The starting design is a 94-residue minibinder that rests its second and third helices against a largely loop-built surface of HsdS-C7, from Streptococcus pneumoniae.

Target sequence: MRIKSIYWNFGQNKPEKSFRYIDTSSIDRKKNIINYKNLQYLSPEQAPSRARKLVSQNSVLFSTVRPYLKNIAVVRELKEYLIASTAFIVLDTLLNETYLKYYLLSDNFINRVNNKSTGTSYPAINDYNFNLLLIALPPLSHNKSYHLLGKQ

Starting binder sequence: NPNSGTRAERRARARKEFEVKKKEFKAKHLKKIEESGLSEEQKQKLRKKVDDSIELLNEEGRNPSFFDDGPMEEAFVIYMQDIEGLFQMLEAQQ

Predicted complex (target, then binder):
Amino acid sequence: MRIKSIYWNFGQNKPEKSFRYIDTSSIDRKKNIINYKNLQYLSPEQAPSRARKLVSQNSVLFSTVRPYLKNIAVVRELKEYLIASTAFIVLDTLLNETYLKYYLLSDNFINRVNNKSTGTSYPAINDYNFNLLLIALPPLSHNKSYHLLGKQ
Amino acid sequence: NPNSGTRAERRARARKEFEVKKKEFKAKHLKKIEESGLSEEQKQKLRKKVDDSIELLNEEGRNPSFFDDGPMEEAFVIYMQDIEGLFQMLEAQQ
């Protein structure tokens, strides 16, 4: 299954009020969590050009730049207005977000991302190529999000 | 270079490099667009994307920290990938 078929996002949006900014340095790569304590608090006038990605509760963040570093985390605390850098692909999904996070962290998946990445010092993958990558669905017994997919 | 002067001097050199890289970035992508087999309508979408990317780079350059080690190179990579992604999408439609 193509990964584009299992997630959505809200595109790019300028911040309309003060926000906490998530960039690639905001990710603890050892724990694969967001360091909420270290997020800059910015006004719309202070917003970097790349501060354009809306996030939701349980959004999975995947850094497209230097993907071998595995700057990957789940938004677990949406108590504030959060904006992520366009360096991330934001994956909102009906799949179990913990399953998706660990799938994206796998060496197999990261190697496939690296093969589709370009650049020498700062390899990166674009959205078009990322969206064409294959993903395996989890077994029904391990996927709580499966019940949400049957909402019809 | 003194510690405080070293940061300011590094930022000044990075600003000069930035202007050169923007010109090279624009020229490279415009050449690829013109040499492509895409329709004129598709080429115009790509030309607009290049111009918008240069404008976004200019906005990033208004923040002095953009010229510290790392942010400028990362930005060029991200905007290059945006243009290449649009290019690939348009080619797939033909």

On binder helix 2, Leu56, Glu59 and Glu60 gather around target Ser49. Binder Glu60 and, from helix 3, Glu74 both form salt bridges with target Arg50. Helix 3 also lies across target Val65 and Tyr122 and continues toward Asn126 and Tyr128. All structures and binding effects here are computed estimates that only experiments could confirm.

The first candidate carries p.Gln88Val. Binder Gln88, late in helix 3, hydrogen-bonds to target Asn126 and Asn129 and leans on Tyr128. With valine in place, the binder is predicted to bind worse, and no reliable pose emerges. Valine is short and nonpolar, so it probably cannot replace the bonds made by the glutamine amide.

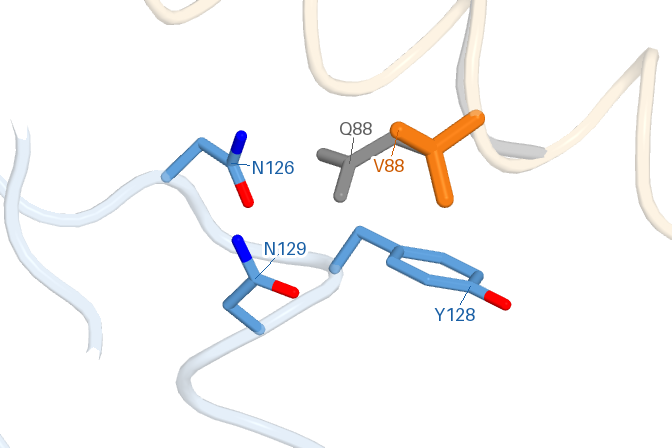
The p.Gln88Val variant is overlaid on the earlier pose, with the old side chain gray, the new one orange, and target Asn126, Tyr128 and Asn129 blue. Each close-up shows one of several predicted models, with close polar atoms joined by dashes; the text follows the consensus of the predictions, so the two can differ.

The next candidate combines p.Ala75Trp and p.Glu84Tyr on helix 3, where Ala75 grazes target Arg50 and Glu84 grazes target Asn126. When both are introduced, predicted binding declines. The binder cannot be placed with confidence. Large rings may crowd the interface, though neither mutation can be blamed alone.

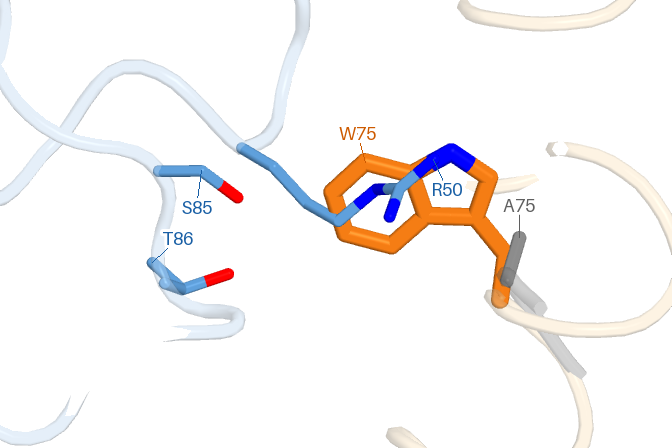
The p.Ala75Trp mutation is laid onto the earlier pose beside target Arg50, Ser85 and Thr86.

The mutation p.Glu74Asp shortens the binder glutamate that pairs with target Arg50 and lies against Val65 and Tyr122. Computed binding goes down, and the pose becomes uncertain. Aspartate keeps the charge but is one methylene shorter, which suggests that reach matters here.

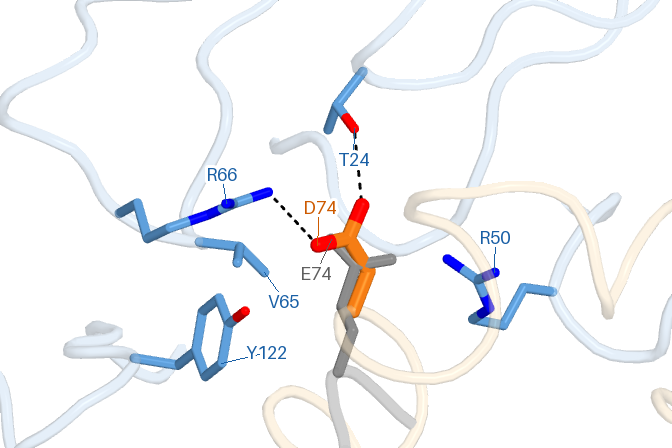
The p.Glu74Asp site is shown with target Arg50, Val65 and Tyr122.

In p.Val77Arg, arginine replaces a helix 3 valine that rests on target Tyr122. This seems to hurt modelled binding, and no dependable complex results. A long, charged side chain is probably a poor substitute for a compact hydrophobic one against the ring. The starting design remains the best design so far.

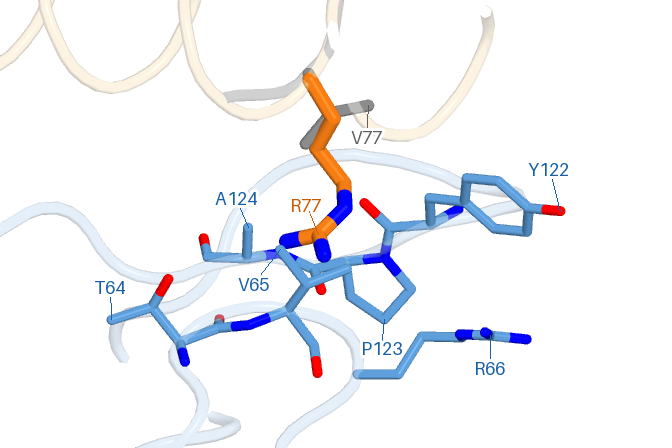
The p.Val77Arg variant is superimposed on the earlier pose near target Val65, Arg66 and Tyr122.

Another candidate joins p.Phe67Tyr with p.Gln81Met. Binder Phe67 lies in a loop without lasting target contact, while Gln81, on helix 3, hydrogen-bonds to target Thr118, Asn126 and the Ala124 backbone. The pair's predicted effect is to improve binding, and both are carried forward. Binder Tyr67 still has no steady partner, but Met81 nestles against target Ala124, Ile125 and Asn126. Binder Glu74 also gains a hydrogen bond to target Tyr122, and binder Ala92 meets target Tyr128. Flexible nonpolar packing may repay the lost hydrogen bonds, although the two mutations' contributions cannot be separated.

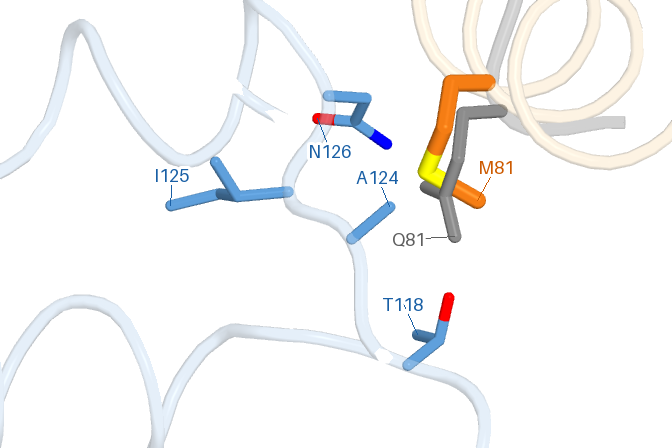
The p.Gln81Met mutation appears among target Thr118, Ala124, Ile125 and Asn126.

With p.Glu74Arg, the charge is reversed on the binder residue that now bonds to both target Arg50 and Tyr122. Predicted binding worsens greatly, with no credible pose. Arginine would probably repel target Arg50. Taken with the aspartate result, this suggests that the position needs both negative charge and sufficient length.

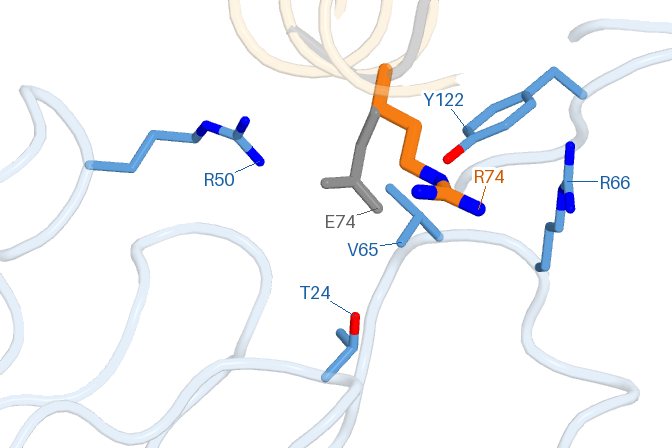
The p.Glu74Arg variant is overlaid on the earlier pose with target Arg50, Arg66 and Tyr122.

The mutation p.Pro71Ser replaces a proline early in helix 3 that only brushes target Arg50. With serine in place, the binder is expected to bind better, and the mutation is kept. Binder Ser71 hydrogen-bonds to target Arg50. Binder Glu60 and Glu74 regain packing against target Arg50 and Val65, respectively, while binder Ala92 leaves target Tyr128. The hydroxyl probably helps by giving the arginine a polar partner, and removing proline may also let the helix settle differently.

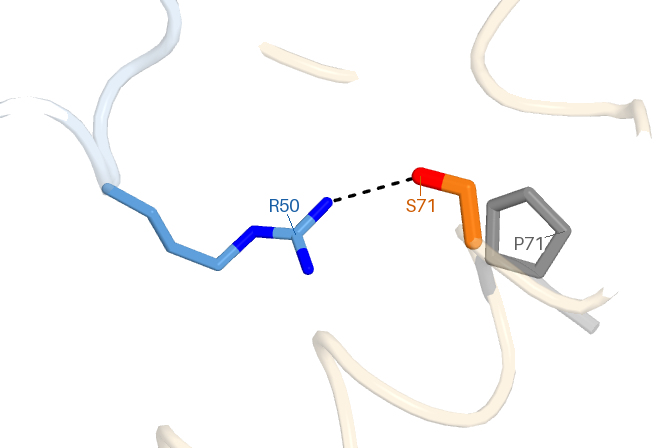
The p.Pro71Ser site is shown beside target Arg50.

Next, p.Tyr79Phe removes the hydroxyl from a helix 3 ring that lightly touches target Ser49 and Arg50. When it is introduced into the best design so far, computed binding improves, so it too is retained. Binder Phe79 packs against target Arg50. Binder Glu60 now contacts target Pro48 and hydrogen-bonds to the side chain and backbone of target Ser49, while binder Glu59 loses its bond to that serine. Without a hydroxyl to accommodate, the ring may fit more closely against this loop.

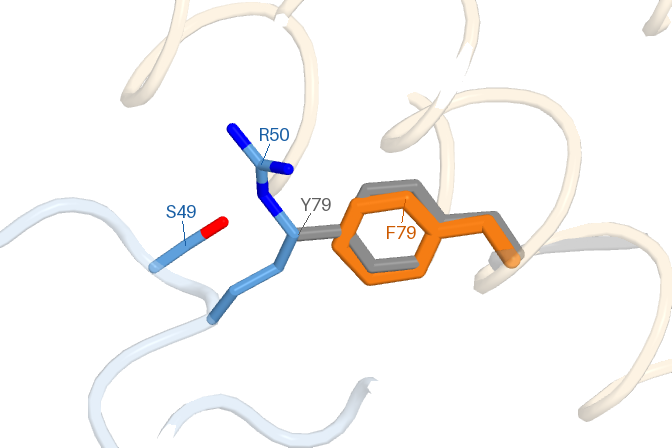
The p.Tyr79Phe mutation is drawn with target Ser49 and Arg50.

The candidate p.Glu60Leu changes the helix 2 glutamate that lies along target Pro48, Ser49 and Arg50, hydrogen-bonding to the loop and pairing with the arginine's charge. Predicted binding falls sharply, and no trustworthy pose is found. Leucine has comparable bulk, but its side chain offers neither hydrogen bonds nor charge, which likely explains the loss.

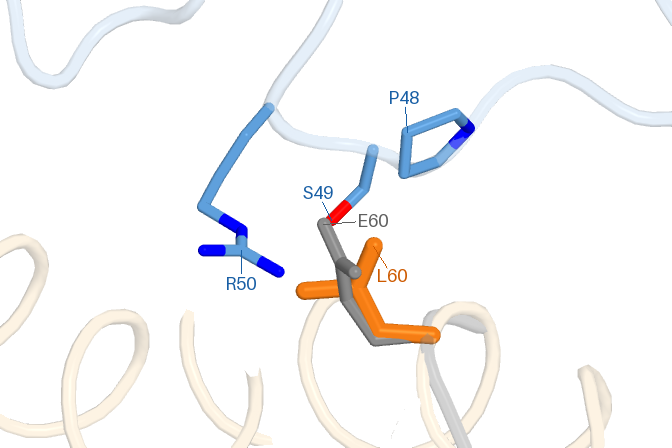
The p.Glu60Leu variant is laid onto the earlier pose by target Pro48, Ser49 and Arg50.

In p.Gly85Trp, tryptophan replaces a helix 3 glycine that scarcely reaches target Asn126 and Tyr128. This appears to hurt modelled binding severely. Binder Trp85 makes no stable target contact, binder Gln88 loses its hold on target Asn126 and Tyr128, and binder Ile78 parts from target Thr86. New contacts, from binder Asn63 and Ser65 to target Gln40 and from binder Glu59 to target Ser49, do not compensate. The bulky ring may shift the binder on the target surface.

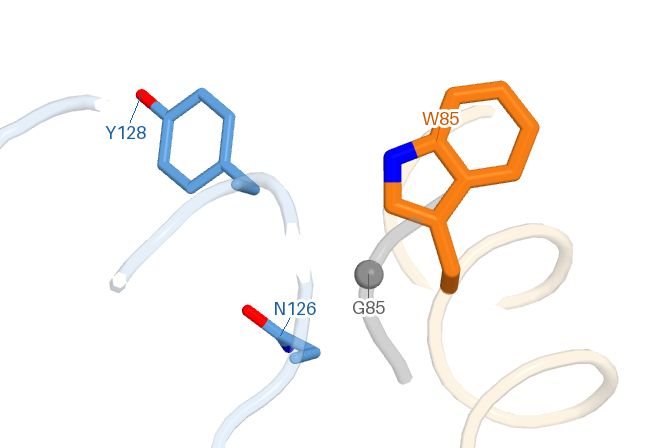
The p.Gly85Trp site appears with target Asn126 and Tyr128.

The mutations p.Glu73Trp and p.Ala75Tyr come together on helix 3, where Glu73 now just skims target Tyr122 and Ala75 sits against target Arg50. Their computed effect is to reduce binding greatly, leaving the pose unresolved. Both candidates with a ring at binder position 75 fare poorly, hinting at limited room, but each includes a second mutation that could be responsible.

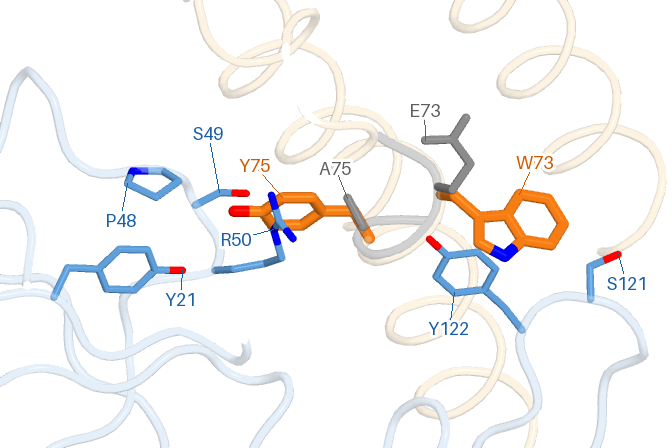
The p.Ala75Tyr and p.Glu73Trp mutations are overlaid on the earlier pose near target Ser49, Arg50 and Tyr122.

The mutation p.Ile78Trp enlarges a helix 3 residue seated among target Arg50, Val65, Thr86 and Ala87. Predicted binding worsens markedly, and the binder has no convincing placement. A site that accommodates branched isoleucine is probably the wrong shape for a broad, rigid indole.

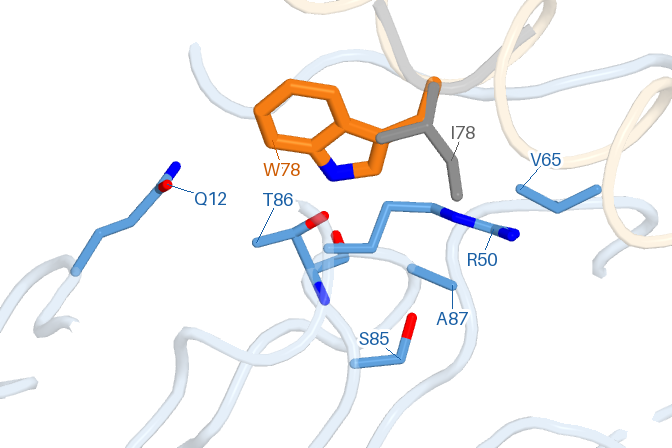
The p.Ile78Trp variant is superimposed on the earlier pose among target Arg50, Val65, Thr86 and Ala87.

With p.Glu60Tyr, an aromatic ring replaces the binder glutamate that engages target Pro48, Ser49 and Arg50. The resulting binder is expected to bind far worse, and its pose is unreliable. Tyrosine can hydrogen-bond, yet like leucine it lacks the carboxylate that this loop appears to favor.

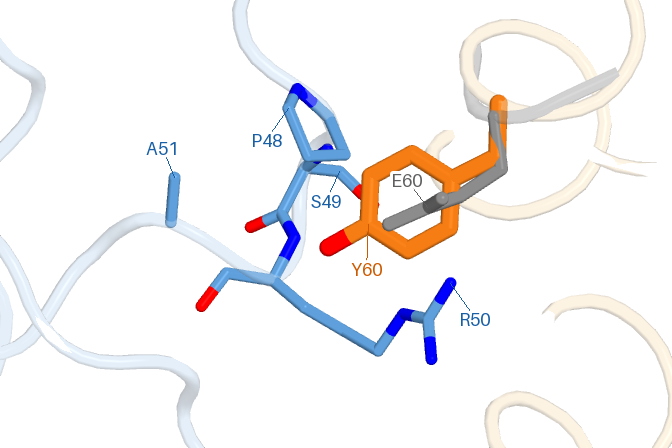
The p.Glu60Tyr variant is laid onto the earlier pose along target Pro48, Ser49, Arg50 and Ala51.

The candidate p.Gln93Glu adds a negative charge at the end of helix 3, where the glutamine has no persistent target contact. When it is introduced, predicted binding improves, making this the best design so far. Binder Glu93 has no steady partner either, and binder Ile78 loses contact with target Arg50 and Thr86. The contacts do not explain the gain.

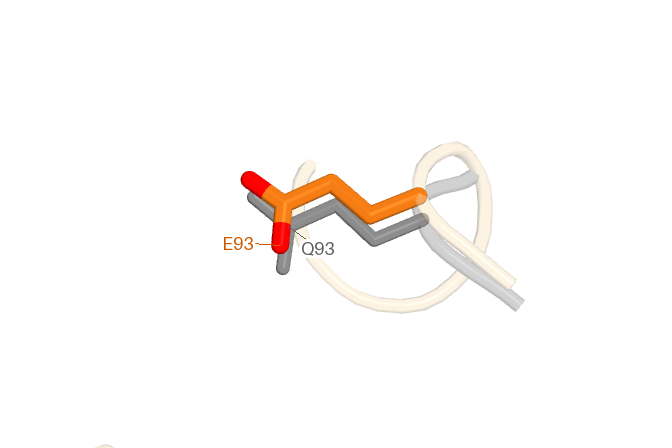
The p.Gln93Glu site is shown with no target residue close enough to draw.

Another candidate pairs p.Ile78Met with p.Met81Gln, which restores the original glutamine. Binder Ile78 rests on target Val65 and Ala87, and binder Met81 on target Ala124, Ile125 and Asn126. Computed binding drops steeply, with no well-defined pose. Losing a branched side chain at one site and a nonpolar one at the other may loosen helix 3, but the share of each is unknown.

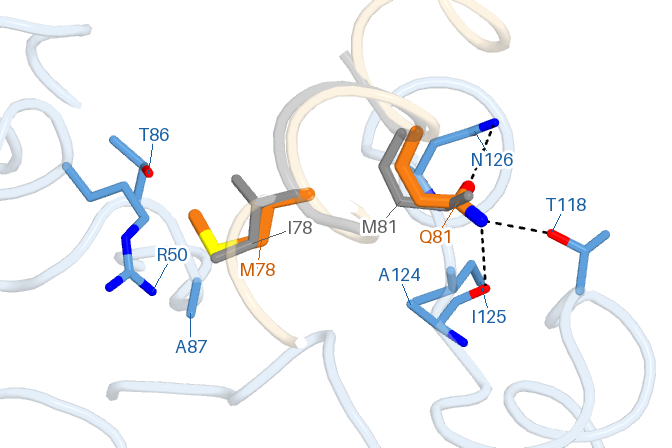
The p.Ile78Met and p.Met81Gln mutations appear with target Arg50, Ala87, Ala124, Ile125 and Asn126.

In p.Ile78Tyr, tyrosine replaces the binder isoleucine lying against target Val65 and Ala87. This seems to hurt predicted binding greatly. Binder Tyr78 instead hydrogen-bonds to target Gln12 and contacts target Arg50 and Thr86, while binder Ser71 loses its bond to that arginine. As with tryptophan, the ring probably cannot fit where isoleucine does, and the new hydrogen bond does not make up the difference.

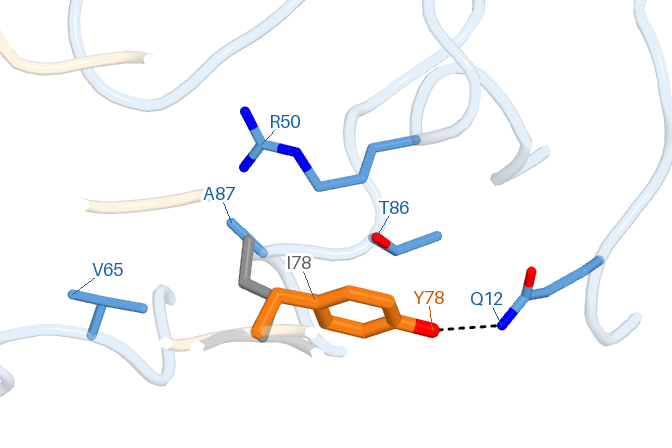
The p.Ile78Tyr site is drawn with target Gln12, Arg50, Val65, Thr86 and Ala87.

The best design overall carries p.Phe67Tyr, p.Pro71Ser, p.Tyr79Phe, p.Gln81Met and p.Gln93Glu. It is predicted to bind far better than the starting design, and its interface is modelled with confidence.

Final binder sequence: NPNSGTRAERRARARKEFEVKKKEFKAKHLKKIEESGLSEEQKQKLRKKVDDSIELLNEEGRNPSFYDDGSMEEAFVIFMMDIEGLFQMLEAEQ

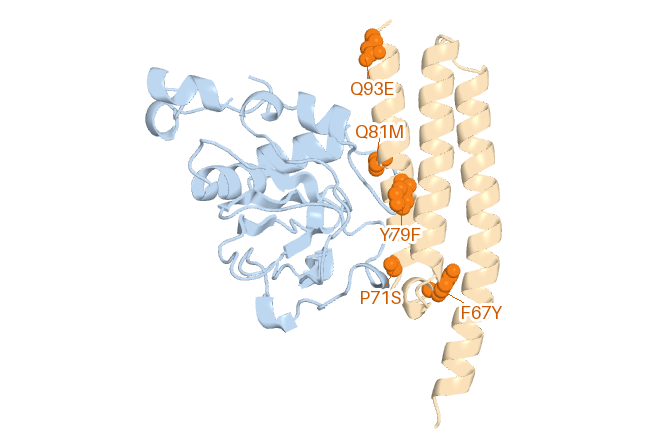
The whole final complex shows the target in pale blue and the binder in pale orange, with side chains that differ from the start as orange spheres.

The predictions favor a binder that surrounds target Arg50 and its loop. Binder positions 60 and 74 call for glutamates to form salt bridges, supported by a serine hydroxyl at 71 and by packing from Ala75 and Phe79. Binder Leu56 and Glu59 cover target Ser49, with Glu59 also pairing with target Arg52.

Along helix 3, the favored design uses moderately sized nonpolar side chains: binder Val77 on target Tyr122, binder Ile78 on target Val65 and Ala87, and binder Met81 on target Ala124 through Asn126, although the evidence for methionine comes only from paired mutations. Farther along, binder Gln88 supplies an amide to target Asn126 and Asn129 and joins binder Met89 against target Tyr128.

The predictions argue against removing the carboxylate at binder position 60, shortening it or reversing its charge at 74, placing arginine at 77, or exchanging the amide at 88 for valine. They also disfavor large aromatic side chains at 78 and 85, and possibly 75, where a close fit appears to matter more than added bulk.